Engineer: The target is a DUF4351 domain-containing protein from Cyanophyceae: MHTDLIFLVNGIKQTRVYQEAKEEGRQEARQEWQTNLLVRQLSKRFGKLSSNYIENINKLTIEQREDLGEALLDFVDISELEQWLKTHTDK

The starting design is a 92-residue minibinder: SEAEKLIDYLMKNGHESLGYQAMADLRIRQGLPEEAMEVLKEGEKAQSKADILSLQISAYLAMKDRDKALEKLDEAYELGEKEAAEAVAAAN

Here is the predicted structure of the unmutated complex.
């Protein structure tokens, strides 16, 4: 009984950890894909971005990356990207 | 032009995807975004959906059609979610 319970509990934990790891990997791949899209769009408008801008984009949540995607449609100057990142990555 | 000669070279030498992308980008830069949309449609089977959507965003912005550009941006994000899920599944 005690040994069987330990194996059952460990099996459940392994299943949950496995599912959490798969979801984390999917979210990381989604974030990377979104960053590549954002950098591609910004680079078309403003030329090659410095690594500092790319690093700051990588710090954004998925929601913030989506918000940046919408905002960038209206950017005219690279300083608007700098200001946007400053107000959205202060944490 | 020199750009068109390079594009023609790419199309004839097994680099159709890059050739269509370069042609569409050239049309956008020339102020001909509607022609860029036609180029993207002609090359849609030679290019990934991600490459097409990225250039469609740029073309619609050049047309000053922000609503359509946003629609294509949303489609690109949805494609990224699908491809991220598929990439993780394939790795397992």
């Amino acid at each position: 009984m005690h040994t069987d319970l330990i194996f059952l509990v460990n099996g459940i934990k392994q299943t949950r950890v496995y599912q959490e790891a798969k979801e984390e990997g999917r979210q990381e791949a989604r974030q990377e894909w979104q960053t590549n899209l954002l950098v591609r769009q910004l680079s078309k408008r403003f030329g090659k971005l410095s690594s500092n801008y790319i690093e700051n984009i990588n710090k954004l949540t998925i929601e913030q990356r989506e918000d940046l995607g919408e905002a960038l449609l209206d950017f005219v100057d690279i300083s608007e990207l700098e200001q946007w990142l400053k107000t959205h990555t202060d944490k | 032009s020199e750009a068109e000669k390079l594009i023609d070279y790419l199309m004839k030498n097994g680099h159709e995807s890059l050739g269509y992308q370069a042609m569409a980008d050239l049309r956008i830069r020339q102020g001909l975004p509607e022609e860029a949309m036609e180029v993207l449609k002609e090359g849609e089977k030679a290019q990934s959906k991600a490459d097409i959507l990225s250039l469609q965003i740029s073309a619609y912005l050049a047309m000053k059609d922000r609503d359509k550009a946003l629609e294509k941006l949303d489609e690109a994000y949805e494609l990224g979610e699908k491809e991220a899920a598929e990439a993780v599944a394939a790795a397992n």

What does the site look like?

Analyst: It is helical. The target offers hydrophobic surface at Trp33, Leu37 and Leu73, basic residues including Arg26, Arg30 and Arg40, and an acidic stretch at Glu66, Glu70 and Asp74. The binder meets it with helices 4 and 5. All structures and binding effects here are predictions from modelled interfaces, not measurements.

Engineer: The first candidate has tyrosine in place of Leu70, which packs against target Glu70 and Leu73, and glutamine in place of Ala85, which rests on target Arg26. Which way does binding move?

Analyst: Downward, by prediction. No reliable pose emerges. Either larger side chain might crowd the interface, but their effects can't be separated. The start remains the working design.

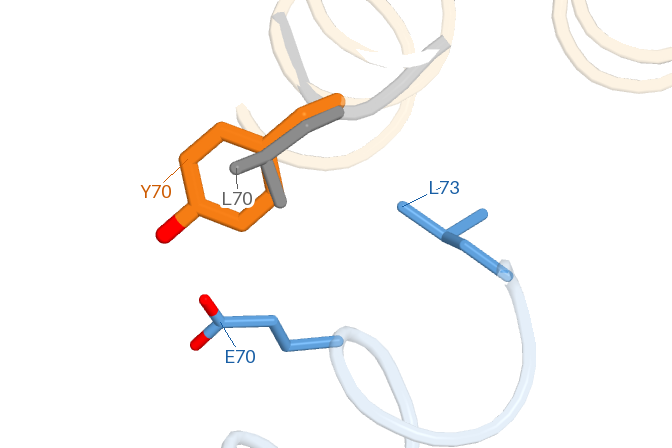
Tyrosine in place of binder Leu70 beside target Glu70 and Leu73, with the old side chain gray, the new one orange and target residues blue. In every panel, a dashed line is a polar contact in that particular model; the text counts only contacts that most of the models share.

Engineer: I only have budget for changes that improve binding. Binder Asn92, in a loop, grazes target Tyr18 and Lys22. Does methionine in its place qualify?

Analyst: It doesn't; predicted binding goes down. The pose is uncertain, and such faint original contacts don't explain the loss.

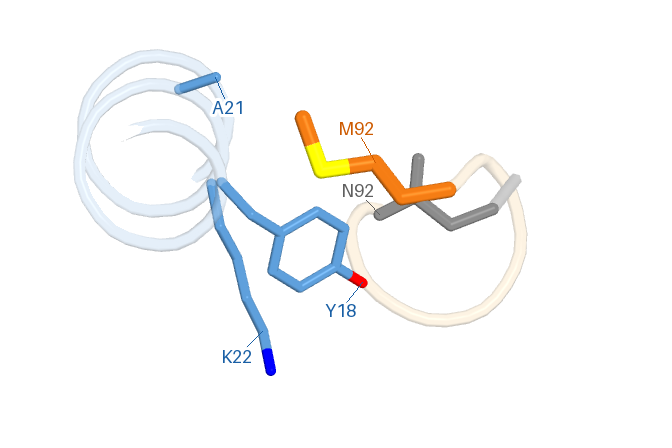
Methionine in place of binder Asn92, with target Tyr18, Ala21 and Lys22.

Engineer: Binder Glu81, on helix 5, packs and forms a salt bridge with target Arg30, but lies near the like-charged target Glu66. Is proline there likely to reinforce the interaction?

Analyst: No, it is predicted to undermine it severely, with no dependable pose. Proline gives up the salt bridge and lacks a backbone amide hydrogen, so it probably disturbs the helix too.

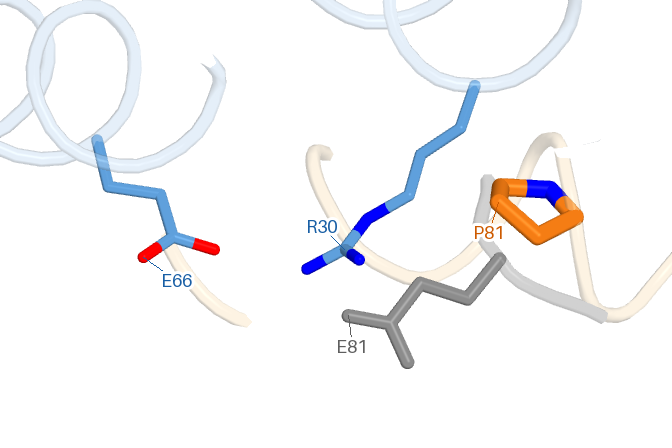
Proline in place of binder Glu81, laid onto the earlier pose beside target Arg30 and Glu66.

Engineer: Is the binder improved by asparagine in place of Leu55, a helix 4 residue that only brushes target Lys44?

Analyst: It appears not; modelled binding worsens, and the placement is unclear. That light contact explains little, though leucine may support the binder's own helix better than asparagine does.

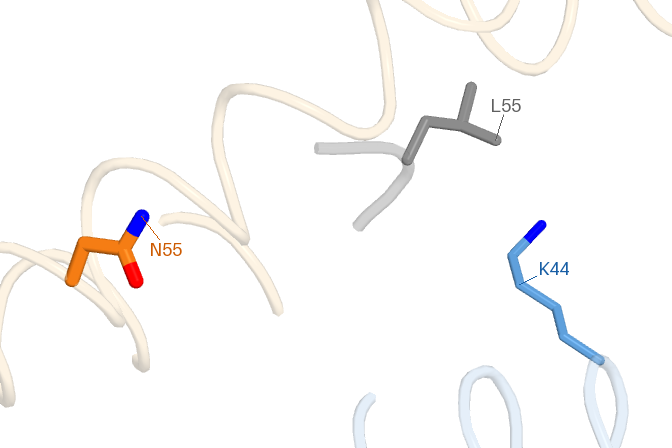
Asparagine in place of binder Leu55, laid onto the earlier pose near target Lys44.

Engineer: Binder Tyr77, on helix 5, lies against target Gln34, Leu37 and Glu66 and hydrogen-bonds to the backbone of target Arg65. Does histidine in its place leave affinity intact?

Analyst: No, predicted affinity drops. The new contacts are uncertain, but a smaller, more polar ring probably fills this space less well.

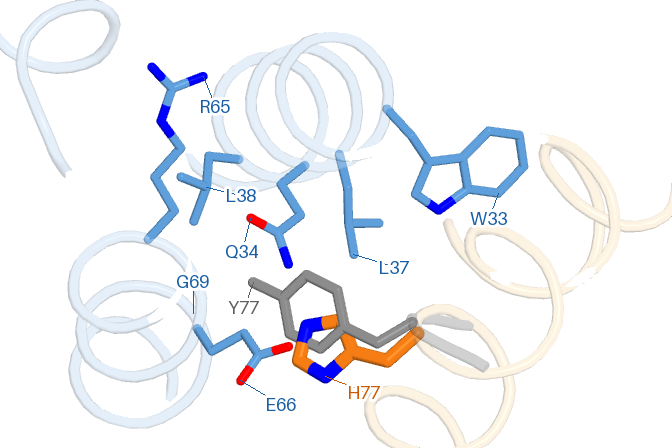
Histidine in place of binder Tyr77, among target Gln34, Leu37, Arg65 and Glu66.

Engineer: Next is alanine in place of Leu61, which touches target Leu73 from helix 4, with leucine in place of Ala76, which meets target Trp33 and Leu37 from helix 5. Does binding survive intact?

Analyst: No, it weakens sharply in the prediction, without a settled pose. Alanine may leave a hydrophobic gap, while leucine may overfill a snug spot. Either could be responsible.

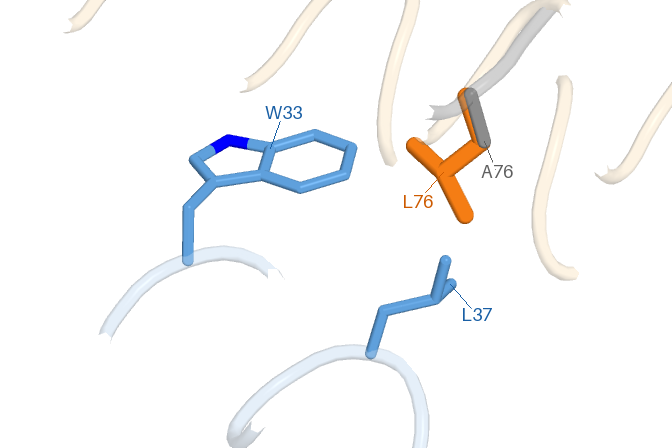
Leucine in place of binder Ala76, laid onto the earlier pose by target Trp33 and Leu37.

Engineer: Binder Ser58 skims target Gln41 and Lys44. Binder Arg66 forms salt bridges with target Glu70 and Asp74, hydrogen-bonds to that glutamate's backbone and touches target Leu73. Where does binding go with asparagine in place of Ser58 and lysine in place of Arg66?

Analyst: Steeply downward, as computed, and no pose is trustworthy. Lysine keeps the charge but may not reach several partners as arginine's broad guanidinium group can. The asparagine could also contribute.

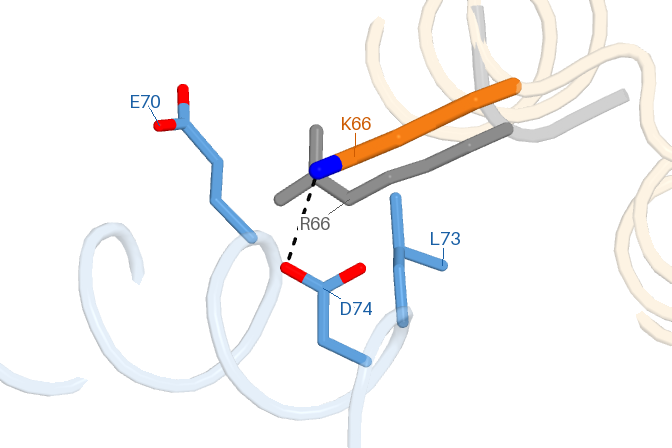
Lysine in place of binder Arg66, with target Glu70, Leu73 and Asp74.

Engineer: Does tyrosine in place of Glu81, the partner of target Arg30, earn a share of my budget?

Analyst: It doesn't; expected binding falls a long way, and the pose is unresolved. Tyrosine and proline both remove the negative charge, which suggests that pairing with target Arg30 outweighs any repulsion from target Glu66, though shape may matter too.

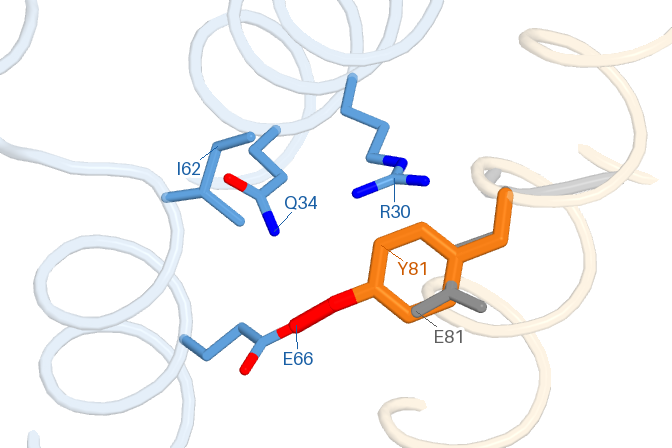
Tyrosine in place of binder Glu81, with target Arg30, Gln34, Ile62 and Glu66.

Engineer: Consider phenylalanine in place of Leu55, which just reaches target Lys44, with leucine in place of Ala76, which sits against target Trp33 and Leu37. Is the interaction likely to be stronger?

Analyst: No, it is predicted to be much weaker, and the binder's placement is in doubt. Both candidates with leucine at binder position 76 fare very poorly, which hints that there is room only for a small side chain, but that change is never tested alone.

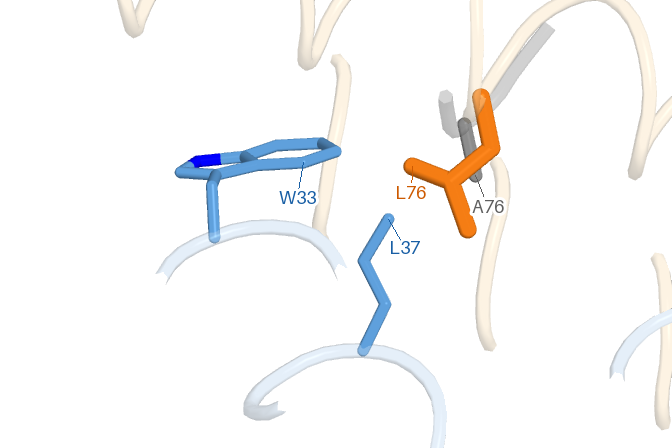
Leucine in place of binder Ala76, with target Trp33 and Leu37.

Engineer: Binder Ser54, on helix 4, hydrogen-bonds to target Arg40 and Gln41 and packs against that arginine. Is glutamine in its place likely to reinforce the interaction?

Analyst: Yes, the prediction is that it does. Glutamine loses the hydrogen bond to target Arg40 but still lies against it, keeps the bonds to target Gln41 and now reaches target Leu37. Its extra length seems to add packing while retaining a polar tip. This becomes the working design.

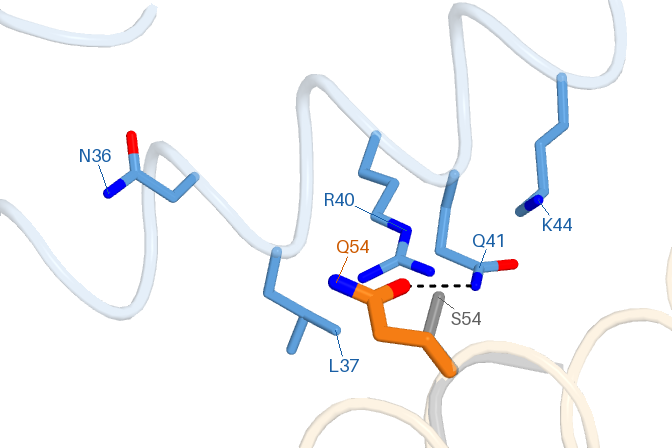
Glutamine in place of binder Ser54, with target Leu37, Arg40 and Gln41.

Engineer: Is that design improved by histidine in place of Ile57, which leans on target Gln41, together with arginine in place of Leu70, which contacts target Glu70 and Leu73?

Analyst: It appears not; predicted binding is far worse. The binder sits differently, with its His57 on target Leu37 and its Arg70 against target Ile62 and Glu66, forming a salt bridge with the latter. That new bridge apparently can't make up for leaving the earlier arrangement, and neither change can be singled out.

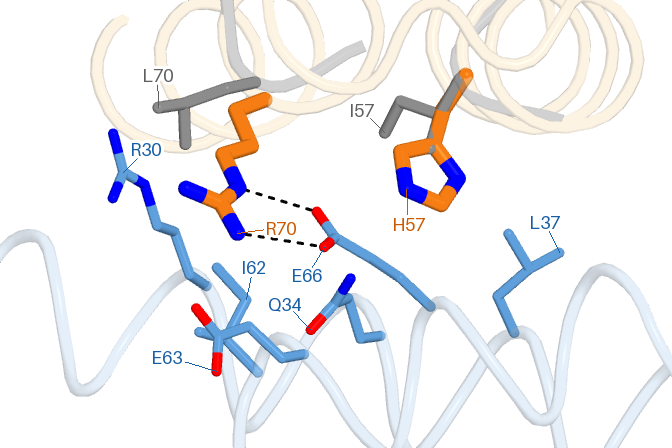
Arginine in place of binder Leu70 and histidine in place of Ile57, with the old binder laid onto the new pose near target Leu37, Ile62 and Glu66.

Engineer: In the working design, binder Arg66 pairs with target Asp74 and bonds to the backbone of target Glu70, while binder Ala84 nestles against target Ala29 and Arg30. Do asparagine in place of Arg66 and tyrosine in place of Ala84 leave affinity intact?

Analyst: No, computed affinity drops heavily, with no clear pose. Asparagine is short and neutral, so it cannot keep the salt bridge, and tyrosine may be too bulky. The blame could lie with either.

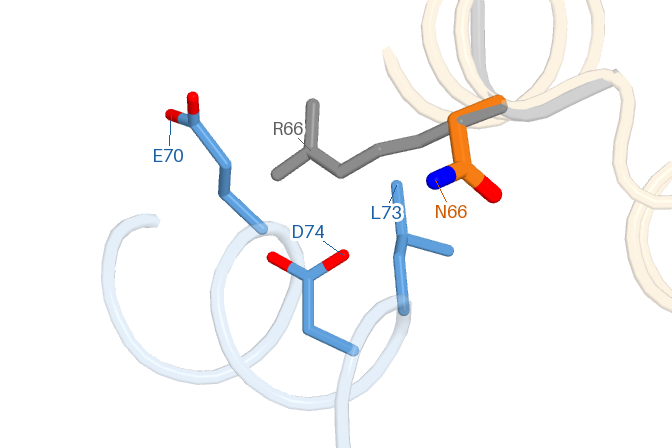
Asparagine in place of binder Arg66, laid onto the earlier pose by target Glu70, Leu73 and Asp74.

Engineer: Take threonine in place of Ile57, next to target Gln41, and tyrosine in place of binder Leu73, which sits over target Gly69. Does binding survive?

Analyst: No, it is predicted to weaken greatly, and the new contacts can't be assigned. Glycine lets a neighbouring helix come close, so a large ring might push the binder away. Threonine may also lose some packing.

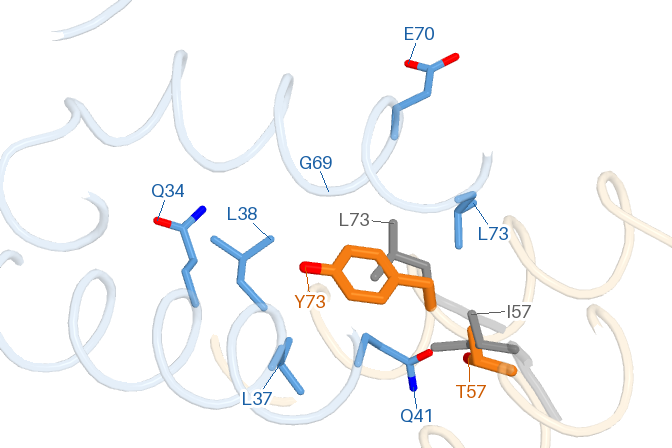
Tyrosine in place of binder Leu73 and threonine in place of Ile57, with target Leu37, Gln41, Gly69 and Leu73.

Engineer: Binder Gly80, on helix 5, hardly reaches target Trp33. Which direction does binding move with tryptophan in its place?

Analyst: Far downward, according to the prediction. There is no convincing pose, but the likely reason is crowding: a glycine with little contact need not have room for a large ring.

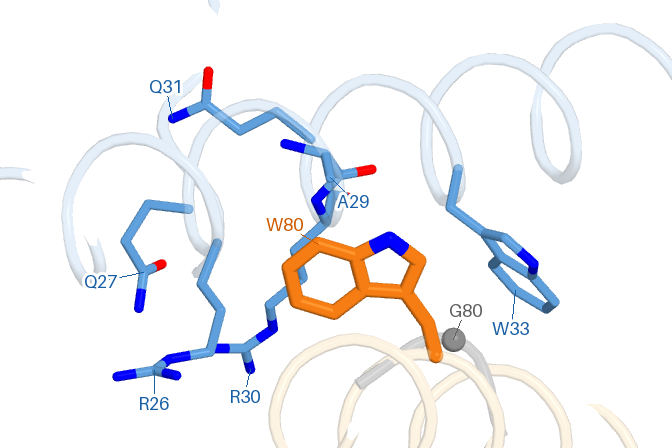
Tryptophan in place of binder Gly80, laid onto the earlier pose near target Ala29, Arg30 and Trp33.

Engineer: Another candidate has lysine in place of Leu70, which lies on target Glu70 and Leu73, and phenylalanine in place of Tyr77, which packs among target Gln34, Leu37 and Glu66 and bonds to the backbone of target Arg65. Does it qualify for my budget?

Analyst: It qualifies; predicted binding goes up greatly. Binder Lys70 keeps the leucine's packing partners. Binder Phe77 loses the hydrogen bond, retains its packing and adds target Gly69. Elsewhere, binder Arg66 regains its salt bridge with target Glu70, binder Leu73 meets target Leu73, and binder Glu81 is no longer close to target Glu66.

Dropping the hydroxyl may let the ring seat better, and lysine may suit the acidic surroundings, but neither change is tested alone. Both enter the working design.

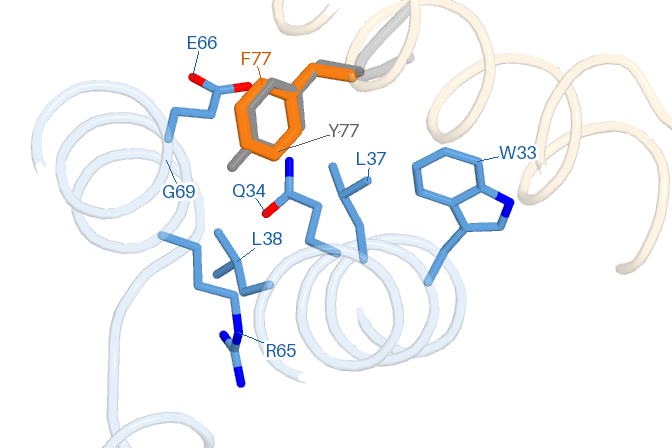
Phenylalanine in place of binder Tyr77, among target Gln34, Leu37, Arg65, Glu66 and Gly69.

Engineer: Neither binder Leu6, on helix 1, nor binder Ala89, on helix 5, touches the target consistently. Are tyrosine in place of Leu6 and aspartate in place of Ala89 likely to reinforce the interaction?

Analyst: Yes, it is reinforced in the prediction. Binder Asp89 forms salt bridges with target Lys22 and Arg26, while binder Tyr6 still makes no lasting contact. Charge pairing is a plausible reason, though an indirect effect of the tyrosine can't be excluded. Both are carried forward.

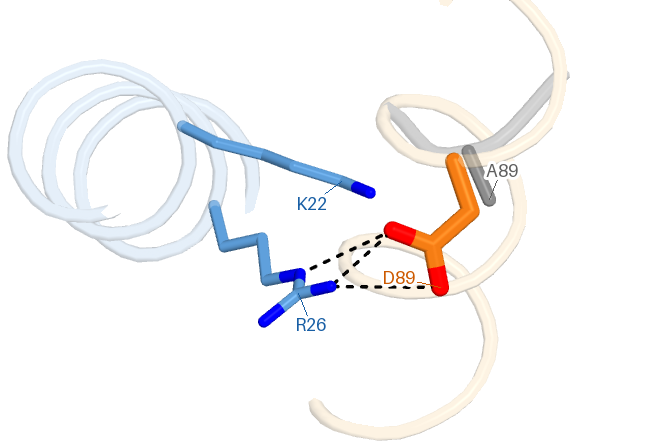
Aspartate in place of binder Ala89, with target Lys22 and Arg26.

Engineer: Which design comes out best overall?

Analyst: The one carrying Tyr6, Gln54, Lys70, Phe77 and Asp89: SEAEKYIDYLMKNGHESLGYQAMADLRIRQGLPEEAMEVLKEGEKAQSKADILQLQISAYLAMKDRDKAKEKLDEAFELGEKEAAEAVDAAN

It is predicted to bind far better than the start, and its interface is modelled with confidence.

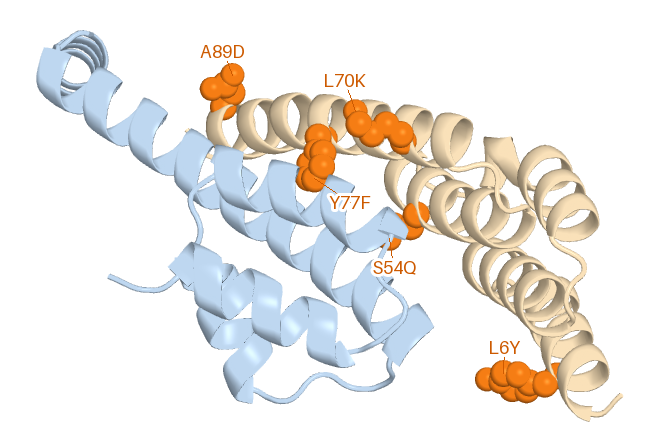
The final complex, with the target pale blue, the binder pale orange and side chains that differ from the start as orange spheres.

Engineer: So what does this target want from a binder?

Analyst: The predictions favor a closely fitted hydrophobic centre. Binder Phe77 lies against target Leu37 and Gly69, binder Ala76 and Leu79 meet target Trp33, and binder Leu61 and Leu73 cover target Leu73. At binder position 70, leucine and lysine both supply packing. Glutamine is preferred to serine at binder position 54, where it reaches target Leu37 while bonding to target Gln41.

Around that centre they favor complementary charges. Binder Asp25, Asp51 and Glu81 pair with target Lys44, Arg40 and Arg30 respectively, binder Asp89 with target Lys22 and Arg26, and binder Arg66 with target Asp74.

On the binder, they argue against proline or tyrosine at 81, histidine at 77, tryptophan at 80, asparagine at 55 and methionine at 92. More tentatively, since the evidence comes from paired changes, they favor keeping Ile57, Leu61 and Arg66 and avoiding extra bulk at 73, 76, 84 and 85, where helix 5 already lies against the target.